The target is a bacterial protein of the SMI1/KNR4 family, or possibly one domain of it. The site considered here is largely helical, with some loop residues alongside, and the binder is a nanobody (VHH) of 112 residues.

Target sequence: MDFETFRKAIKKEKTEKPILFELEHDDIPTMKDVIAFHKQYQILLPEKYIQVLLNFGGGYFGYANIYSIDKDSYFFIFNHNPVKVENLLFIADNGCGDYYALRVDNNKCSDKIVFYEHESNTVQDTDFSDILEYLVKVGLHQQ

Starting nanobody: EVQLVESGGGLVQAGGSLRLSCVASGINIKEYDVAWYRQPPGNERDWVATILGDREFYADSVKGRFTVSRDNAKNTLYLQMNSLEPEDTATYYCWDYDNDIWGQGTLVTVSS

The two are predicted to dock like this:
């Protein structure tokens, strides 16, 4: 999904169901905050993830969530990665102990979303090619 | 001492192109996070573009029109600006995050 299509989906949903955008979320980070995060943790998030944070912040996004880069936030991404799963970074959860994640290779996150199921300790592919698809389909209940 | 020197600004018509350069000294641009910012007349400085690792990041207002790049051998960060609009009129700065150092800026004026 491109970011223009994502913005249109949000604009439509803000008009129709504004309450979905009044849920708890972080303040919008600056690019200085993104640079600071990269310097401290040496992990490169996908461009689309950074664009979501720069436009909407981390936290609840409709019926979904997305973790943030604000170390003082409840939604701080490393508050939600207490269990090290090799080459995964958890970026969201389902509220039931399972996680949406990105694969990490050489400190670079992939765009594709995978699902970590805690009861089986398995990683499953999802139909979400990127974070924007996740947020639209899970967060906004759109196709 | 860390110094950043921008160049390549000037007057250009809408739809035109410019390439800005930011020459660094006292740091290795490969290892330091250096970003492009701009300050429109009478406004605050806004972020424009950055390279982090091997990924490029752009403000929404310039995405698809501007390209950031670097030449490590020349210790220089570039900003290629295409399809310029009057709203791109600003003083353009490069900024070194690690030392909190700004260049003196280069003025870009886009006429209609």
């Amino acid at each position: 999904m491109d970011f223009e299509t994502f913005r249109k989906a949000i604009k439509k949903e803000k008009t129709e169901k504004p309450i979905l955008f009044e849920l708890e979320h972080d303040d919008i980070p600056t690019m200085k905050d993104v640079i600071a995060f990269h310097k401290q943790y040496q992990i490169l998030l996908p461009e689309k993830y950074i664009q979501v944070l720069l436009n909407f912040g981390g936290g609840y996004f409709g019926y979904a969530n997305i973790y943030s880069i604000d170390k003082d936030s409840y939604f701080f991404i490393f508050n939600h990665n207490p269990v090290k799963v090799e080459n995964l970074l958890f970026i969201a959860d389902n509220g039931c102990g399972d996680y949406y994640a990105l694969r990490v290779d050489n400190n670079k996150c992939s765009d594709k979303i995978v699902f970590y199921e805690h009861e089986s300790n398995t990683v499953q592919d999802t139909d979400f090619s990127d974070i924007l698809e996740y947020l639209v389909k899970v967060g906004l209940h759109q196709q | 001492e860390v110094q950043l020197v921008e160049s390549g600004g000037g007057l250009v018509q809408a739809g035109g192109s410019l390439r800005l350069s930011c020459v660094a000294s006292g740091i290795n641009i490969k290892e330091y996070d250096v970003a492009w910012y701009r300050q429109p007349p009478g406004n605050e400085r806004d972020w424009v573009a950055t390279i982090l690792g091997d990924r490029e990041f752009y403000a929404d207002s310039v995405k698809g029109r501007f390209t950031v790049s670097r030449d490590n051998a020349k210790n220089t960060l570039y900003l290629q600006m295409n399809s310029l609009e009057p709203e791109d009129t600003a003083t353009y700065y490069c900024w070194d995050y690690d030392n909190d150092i700004w260049g003196q800026g280069t003025l870009v004026t886009v006429s209609s």

Residues are numbered sequentially along each chain, not by an antibody scheme. All structures and effects described here are computed predictions, and none has been checked by experiment. Each mutant is made from, and compared with, the best design so far, called the incumbent.

## Mutant 1: position 32

The first edit puts asparagine in place of Tyr32 in the binder's CDR1. The starting design has no reliably modelled pose, so the tyrosine's contacts are unknown. The edit is expected to enhance affinity, and the mutant becomes the incumbent. Asn32 makes no consistent contact with the target, so the contacts do not explain the gain.

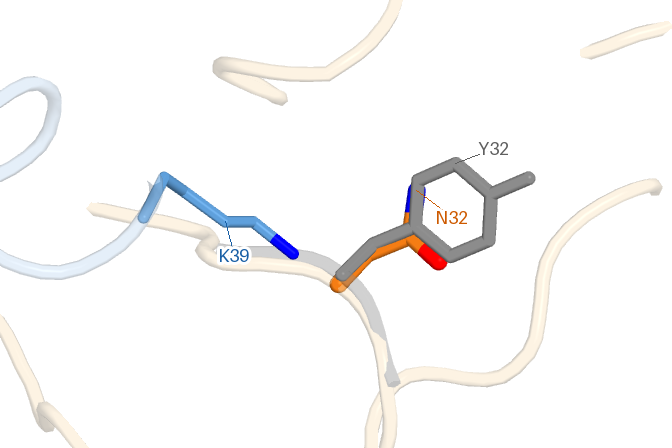
Asparagine in place of Tyr32 near the target's Lys39, with the old side chain gray, the new one orange and target residues blue. In every panel, a dashed line is a polar contact in that particular model; only those that persist from model to model count as bonds in the text.

## Mutant 2: position 58

Phenylalanine goes in place of CDR2's Tyr58, which has no stable contact with the target. Affinity is expected to stay about the same, and the incumbent stands. Phe58 hydrogen-bonds through its backbone to the target's Gln51. Either residue could offer that backbone, and the hydroxyl appears to matter little.

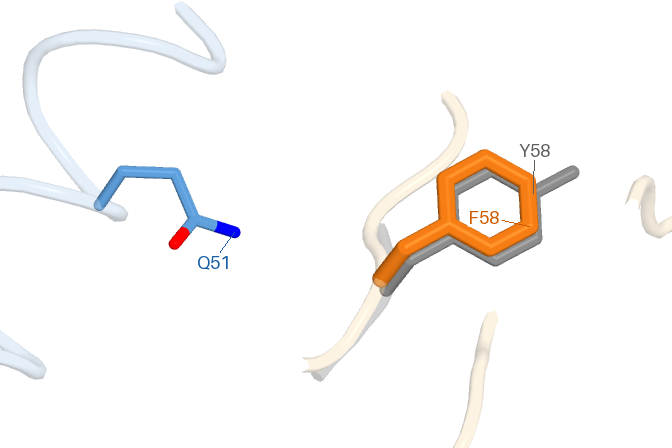
Phenylalanine in place of Tyr58, with the target's Gln51.

## Mutant 3: position 31

This mutant has aspartate in place of CDR1's Glu31, whose backbone hydrogen-bonds to the target's Lys39. No appreciable change in affinity is expected, so Glu31 stays. Asp31 only grazes the lysine, which suggests that the original bond contributes little.

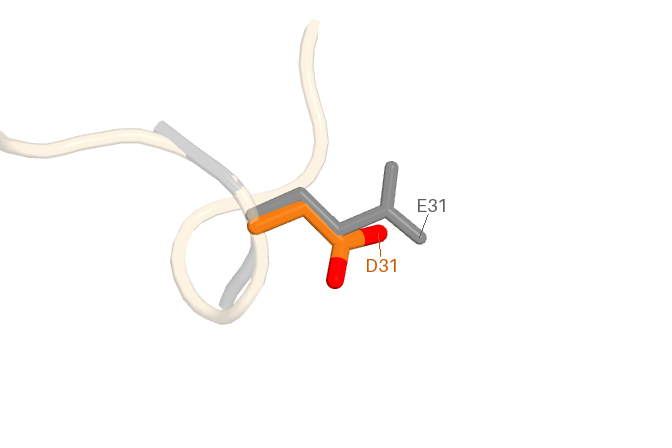
Aspartate in place of Glu31, with no target residue near enough to draw.

## Mutant 4: position 98

In CDR3, Asp98 forms a salt bridge with the target's Lys39. Glycine in its place is expected to reduce affinity, and the edit is dropped. The mutant cannot be placed confidently on the target, probably because removing the side chain removes a charge pair that helps locate the loop.

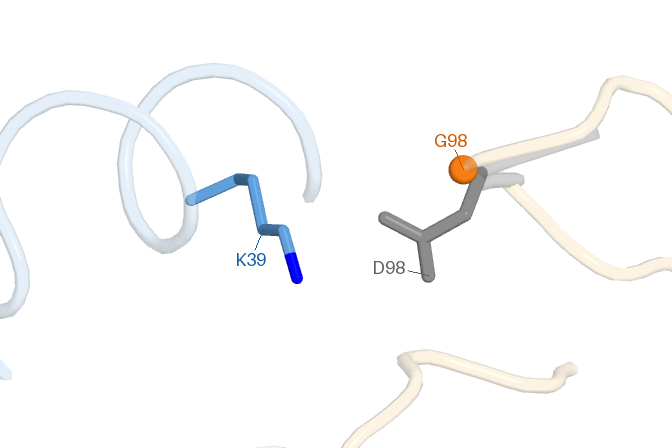
Glycine in place of Asp98, with the target's Lys39.

## Mutant 5: position 98

Glutamine is tried in place of the same Asp98, the binder's salt-bridge partner for the target's Lys39. The expected result is a large reduction in affinity, so the aspartate remains. No dependable pose emerges. An amide can form hydrogen bonds but has no charge, and polarity alone seems insufficient here.

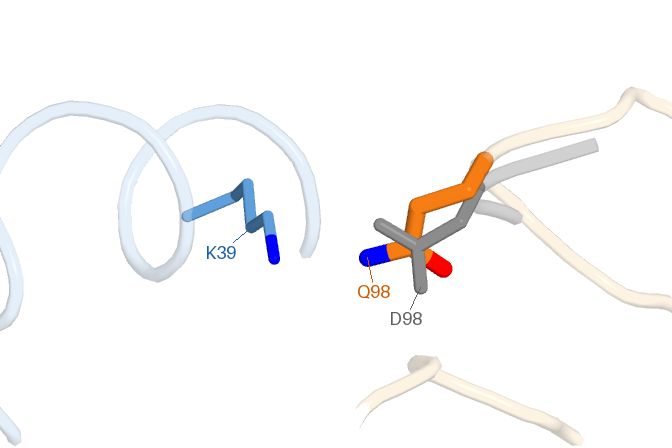
Glutamine in place of Asp98, with the target's Lys39.

## Mutant 6: position 54

Glutamate goes in place of CDR2's Asp54, which forms a salt bridge with Lys108 on a target loop. This edit is expected to reduce affinity sharply and is discarded. The binding pose becomes uncertain. Since the charge is preserved, the likely cause is geometric: an extra methylene may misplace the carboxylate or disturb the CDR2 turn.

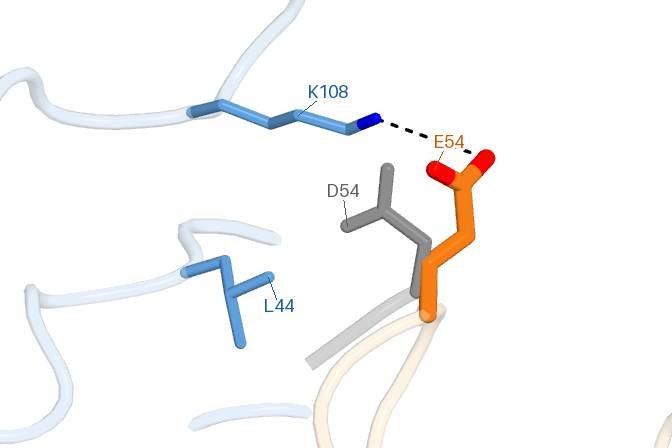
Glutamate in place of Asp54, with the target's Leu44 and Lys108.

## Mutant 7: position 98

Next comes tyrosine in place of the binder's Asp98, which pairs with the target's Lys39. Affinity is expected to fall steeply, and the incumbent is kept. Again the model finds no convincing pose. Tiny, polar and aromatic replacements have all fared worse than aspartate, pointing to the negative charge as the feature that matters.

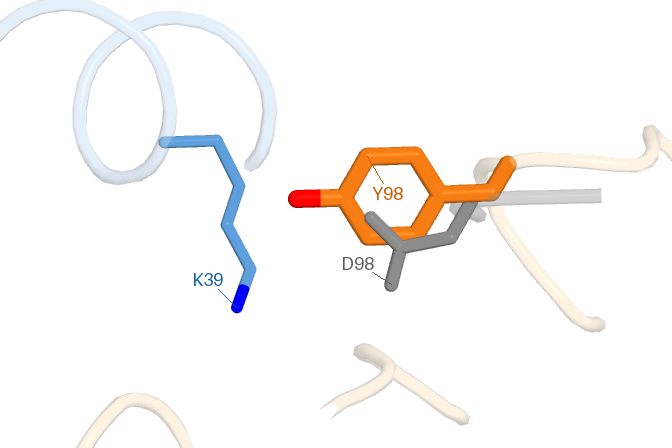
Tyrosine in place of Asp98, with the target's Lys39.

## Mutant 8: position 53

The edit is asparagine in place of CDR2's Gly53, which lightly brushes the target's His38. A large reduction in affinity is expected, so glycine stays. The mutant has no well-defined pose. There may be no room for a side chain, or the turn may need a backbone conformation that glycine adopts most easily.

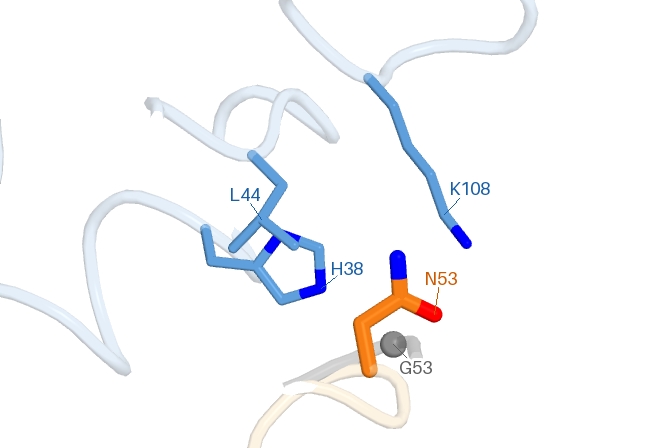
Asparagine in place of Gly53, with the target's His38, Leu44 and Lys108.

## Mutant 9: position 35

Tyrosine goes in place of the binder's Ala35, a CDR1 residue in marginal contact with the target's Ile35. The edit is expected to reduce affinity greatly and is not kept. With no trustworthy pose to inspect, crowding is a plausible explanation: a gap that accommodates a methyl group need not accept a ring.

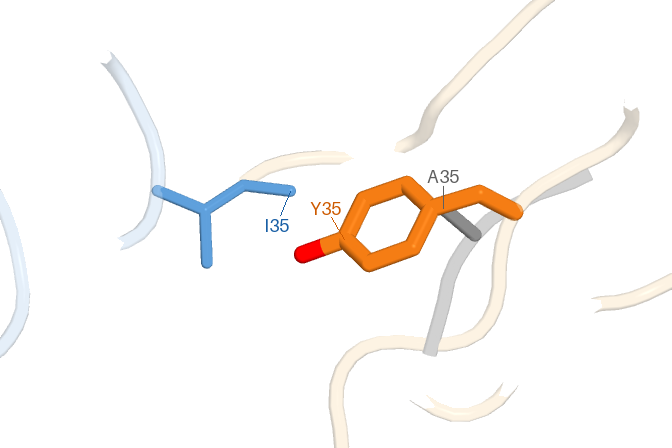
Tyrosine in place of the binder's Ala35, with the target's Ile35.

## Mutant 10: position 33

This mutant carries leucine in place of CDR1's Asp33, which rests against the target's Ile35 and forms a salt bridge with its Lys39. Reduced affinity is expected, and the incumbent holds. The model cannot settle on a pose. Leucine both removes the charge and adds bulk, and a poor fit against the helix may be responsible, though this mutant alone cannot separate the two effects.

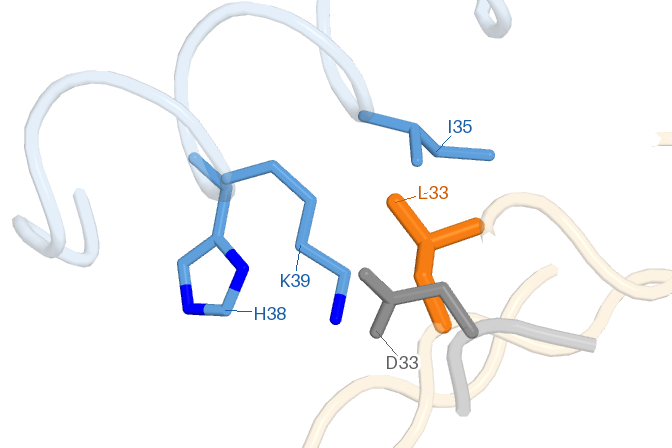
Leucine in place of Asp33, laid onto the earlier design's pose, with the target's Ile35, His38 and Lys39.

## Mutant 11: position 55

Glutamine goes in place of CDR2's Arg55, which lies against the target's Leu44 and hydrogen-bonds to the backbone of its Leu44, Leu45 and Cys109. The edit is expected to enhance affinity and is carried forward. Gln55 gives up those bonds in this model and packs against the target's Leu44 and Glu47. A shorter, neutral side chain may fit this loop more easily, and it avoids putting a positive charge near the target's Lys108.

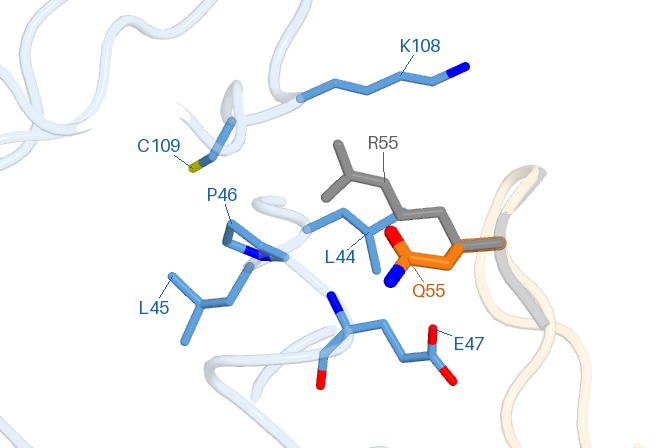
Glutamine in place of Arg55, with the target's Leu44, Leu45, Pro46, Glu47, Lys108 and Cys109.

## Mutant 12: position 50

Thr50 of CDR2 sits against the target's Met31. With tyrosine in its place, affinity is expected to drop sharply, so threonine is retained. No reliable pose is found. As at binder position 35, a large ring probably overfills a space suited to a small residue.

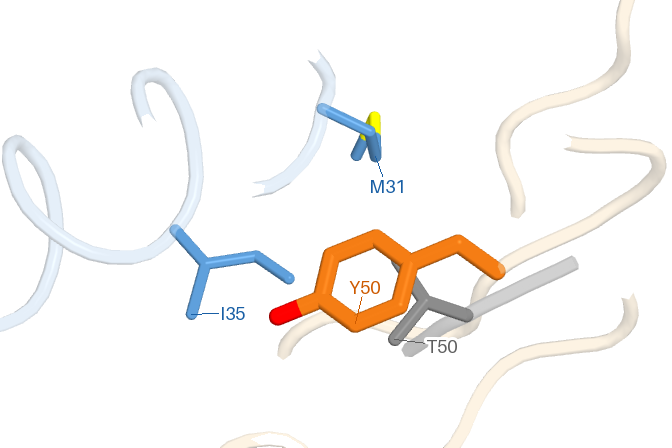
Tyrosine in place of Thr50, with the target's Met31 and Ile35.

## Mutant 13: position 97

The edit puts glutamine in place of CDR3's Tyr97, which lies across the target's Ile35, Ala36 and Lys39. It is expected to reduce affinity and is set aside. Gln97 keeps only the Ile35 contact. Elsewhere, the binder's Asp98 gains packing against Lys39, but its Glu31 loses the backbone bond to that lysine and its Thr50 loses contact with the target's Met31. A polar amide is probably a poor cover for this nonpolar patch.

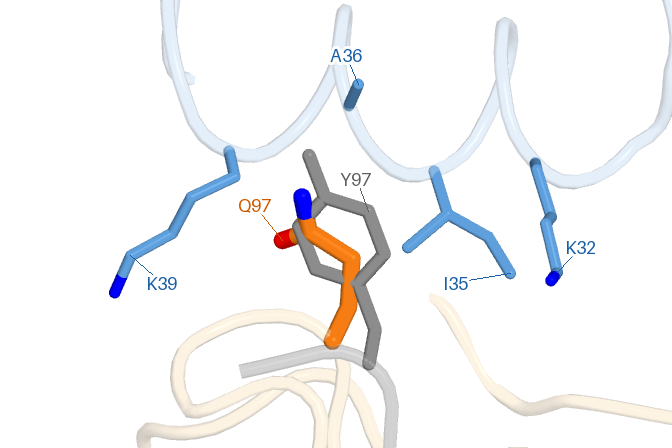
Glutamine in place of Tyr97, with the target's Lys32, Ile35, Ala36 and Lys39.

## Mutant 14: position 57

Valine goes in place of CDR2's Phe57, which touches the target's Met31, Glu47 and Ile50. Enhanced affinity is expected, making this mutant the new incumbent. Val57 packs only against Ile50, so the gain does not come from broader contact at this position. The smaller hydrophobic group may let the surrounding surfaces settle together.

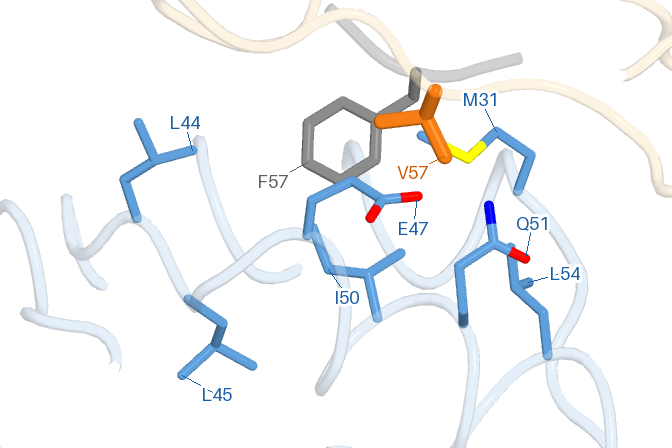
Valine in place of Phe57, with the target's Met31, Leu44, Leu45, Glu47, Ile50, Gln51 and Leu54.

## Mutant 15: position 97

Isoleucine is tried in place of the binder's Tyr97, which now contacts the target's Lys32, Ile35, Ala36 and Lys39. Affinity is expected to be essentially unchanged, and tyrosine stays. Ile97 touches only Ile35, while the binder's Tyr37 gains contact with the target's Lys32. Glutamine had the same narrow footprint in an earlier incumbent yet fared worse, suggesting that hydrophobic character matters more here than the ring's reach.

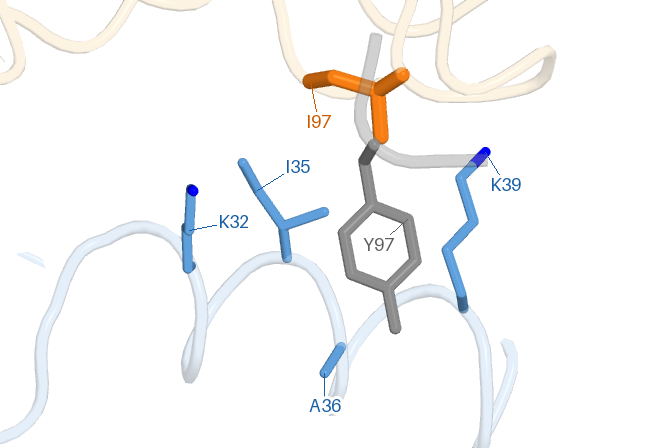
Isoleucine in place of Tyr97, with the target's Lys32, Ile35, Ala36 and Lys39.

## Mutant 16: position 33

Valine goes in place of the binder's Asp33, which packs against the target's Ile35 and Lys39 and forms a salt bridge with the latter. The edit is expected to enhance affinity and is adopted. Val33 loses the salt bridge but keeps the packing, presumably suiting the isoleucine and the lysine's hydrocarbon stem. The charge thus appears dispensable, and leucine's setback more likely reflects its greater length, although it was tried in an earlier incumbent.

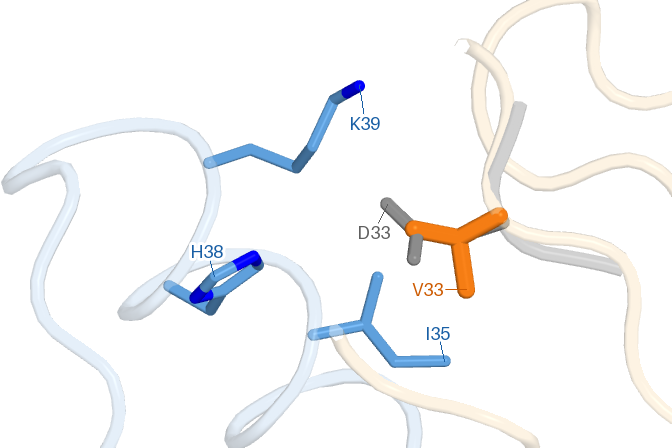
Valine in place of Asp33, with the target's Ile35, His38 and Lys39.

## The resulting design

The best design carries Asn32, Val33, Gln55 and Val57. It has a confidently modelled interface and is expected to have much higher affinity than the starting nanobody.

Final sequence: EVQLVESGGGLVQAGGSLRLSCVASGINIKENVVAWYRQPPGNERDWVATILGDQEVYADSVKGRFTVSRDNAKNTLYLQMNSLEPEDTATYYCWDYDNDIWGQGTLVTVSS

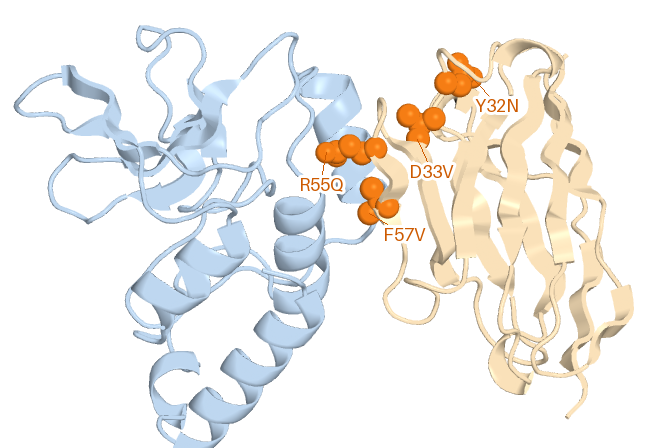
The final complex, with the target pale blue, the binder pale orange and the side chains that differ from the start as orange spheres.

## What the target favors

The predictions favor a close-fitting nonpolar surface over the target's Met31 and Ile35. In the final model, the binder's Trp47, Thr50 and Val57 cover Met31, while its Val33, Leu52 and Tyr97 cover Ile35. Compact hydrophobic residues suit binder positions 33 and 57, and either tyrosine or isoleucine serves at 97. A neutral glutamine suits position 55, which in this model hydrogen-bonds to the backbone of the target's Leu45 and Glu47.

Around this surface, the predictions favor aspartate at binder positions 98 and 54, facing the target's Lys39 and Lys108. The framework's Asp60 and Lys63 also pair with the target's Arg7 and Glu47, and the binder's Trp95 rests on the target's Lys32, but no mutant probes these contacts.

The edits to avoid, by these predictions, are large rings at binder positions 35 and 50, replacing Gly53, lengthening Asp54, neutralizing Asp98, leucine at 33 and a polar amide at 97. Fit appears to count for more than the number of contacts.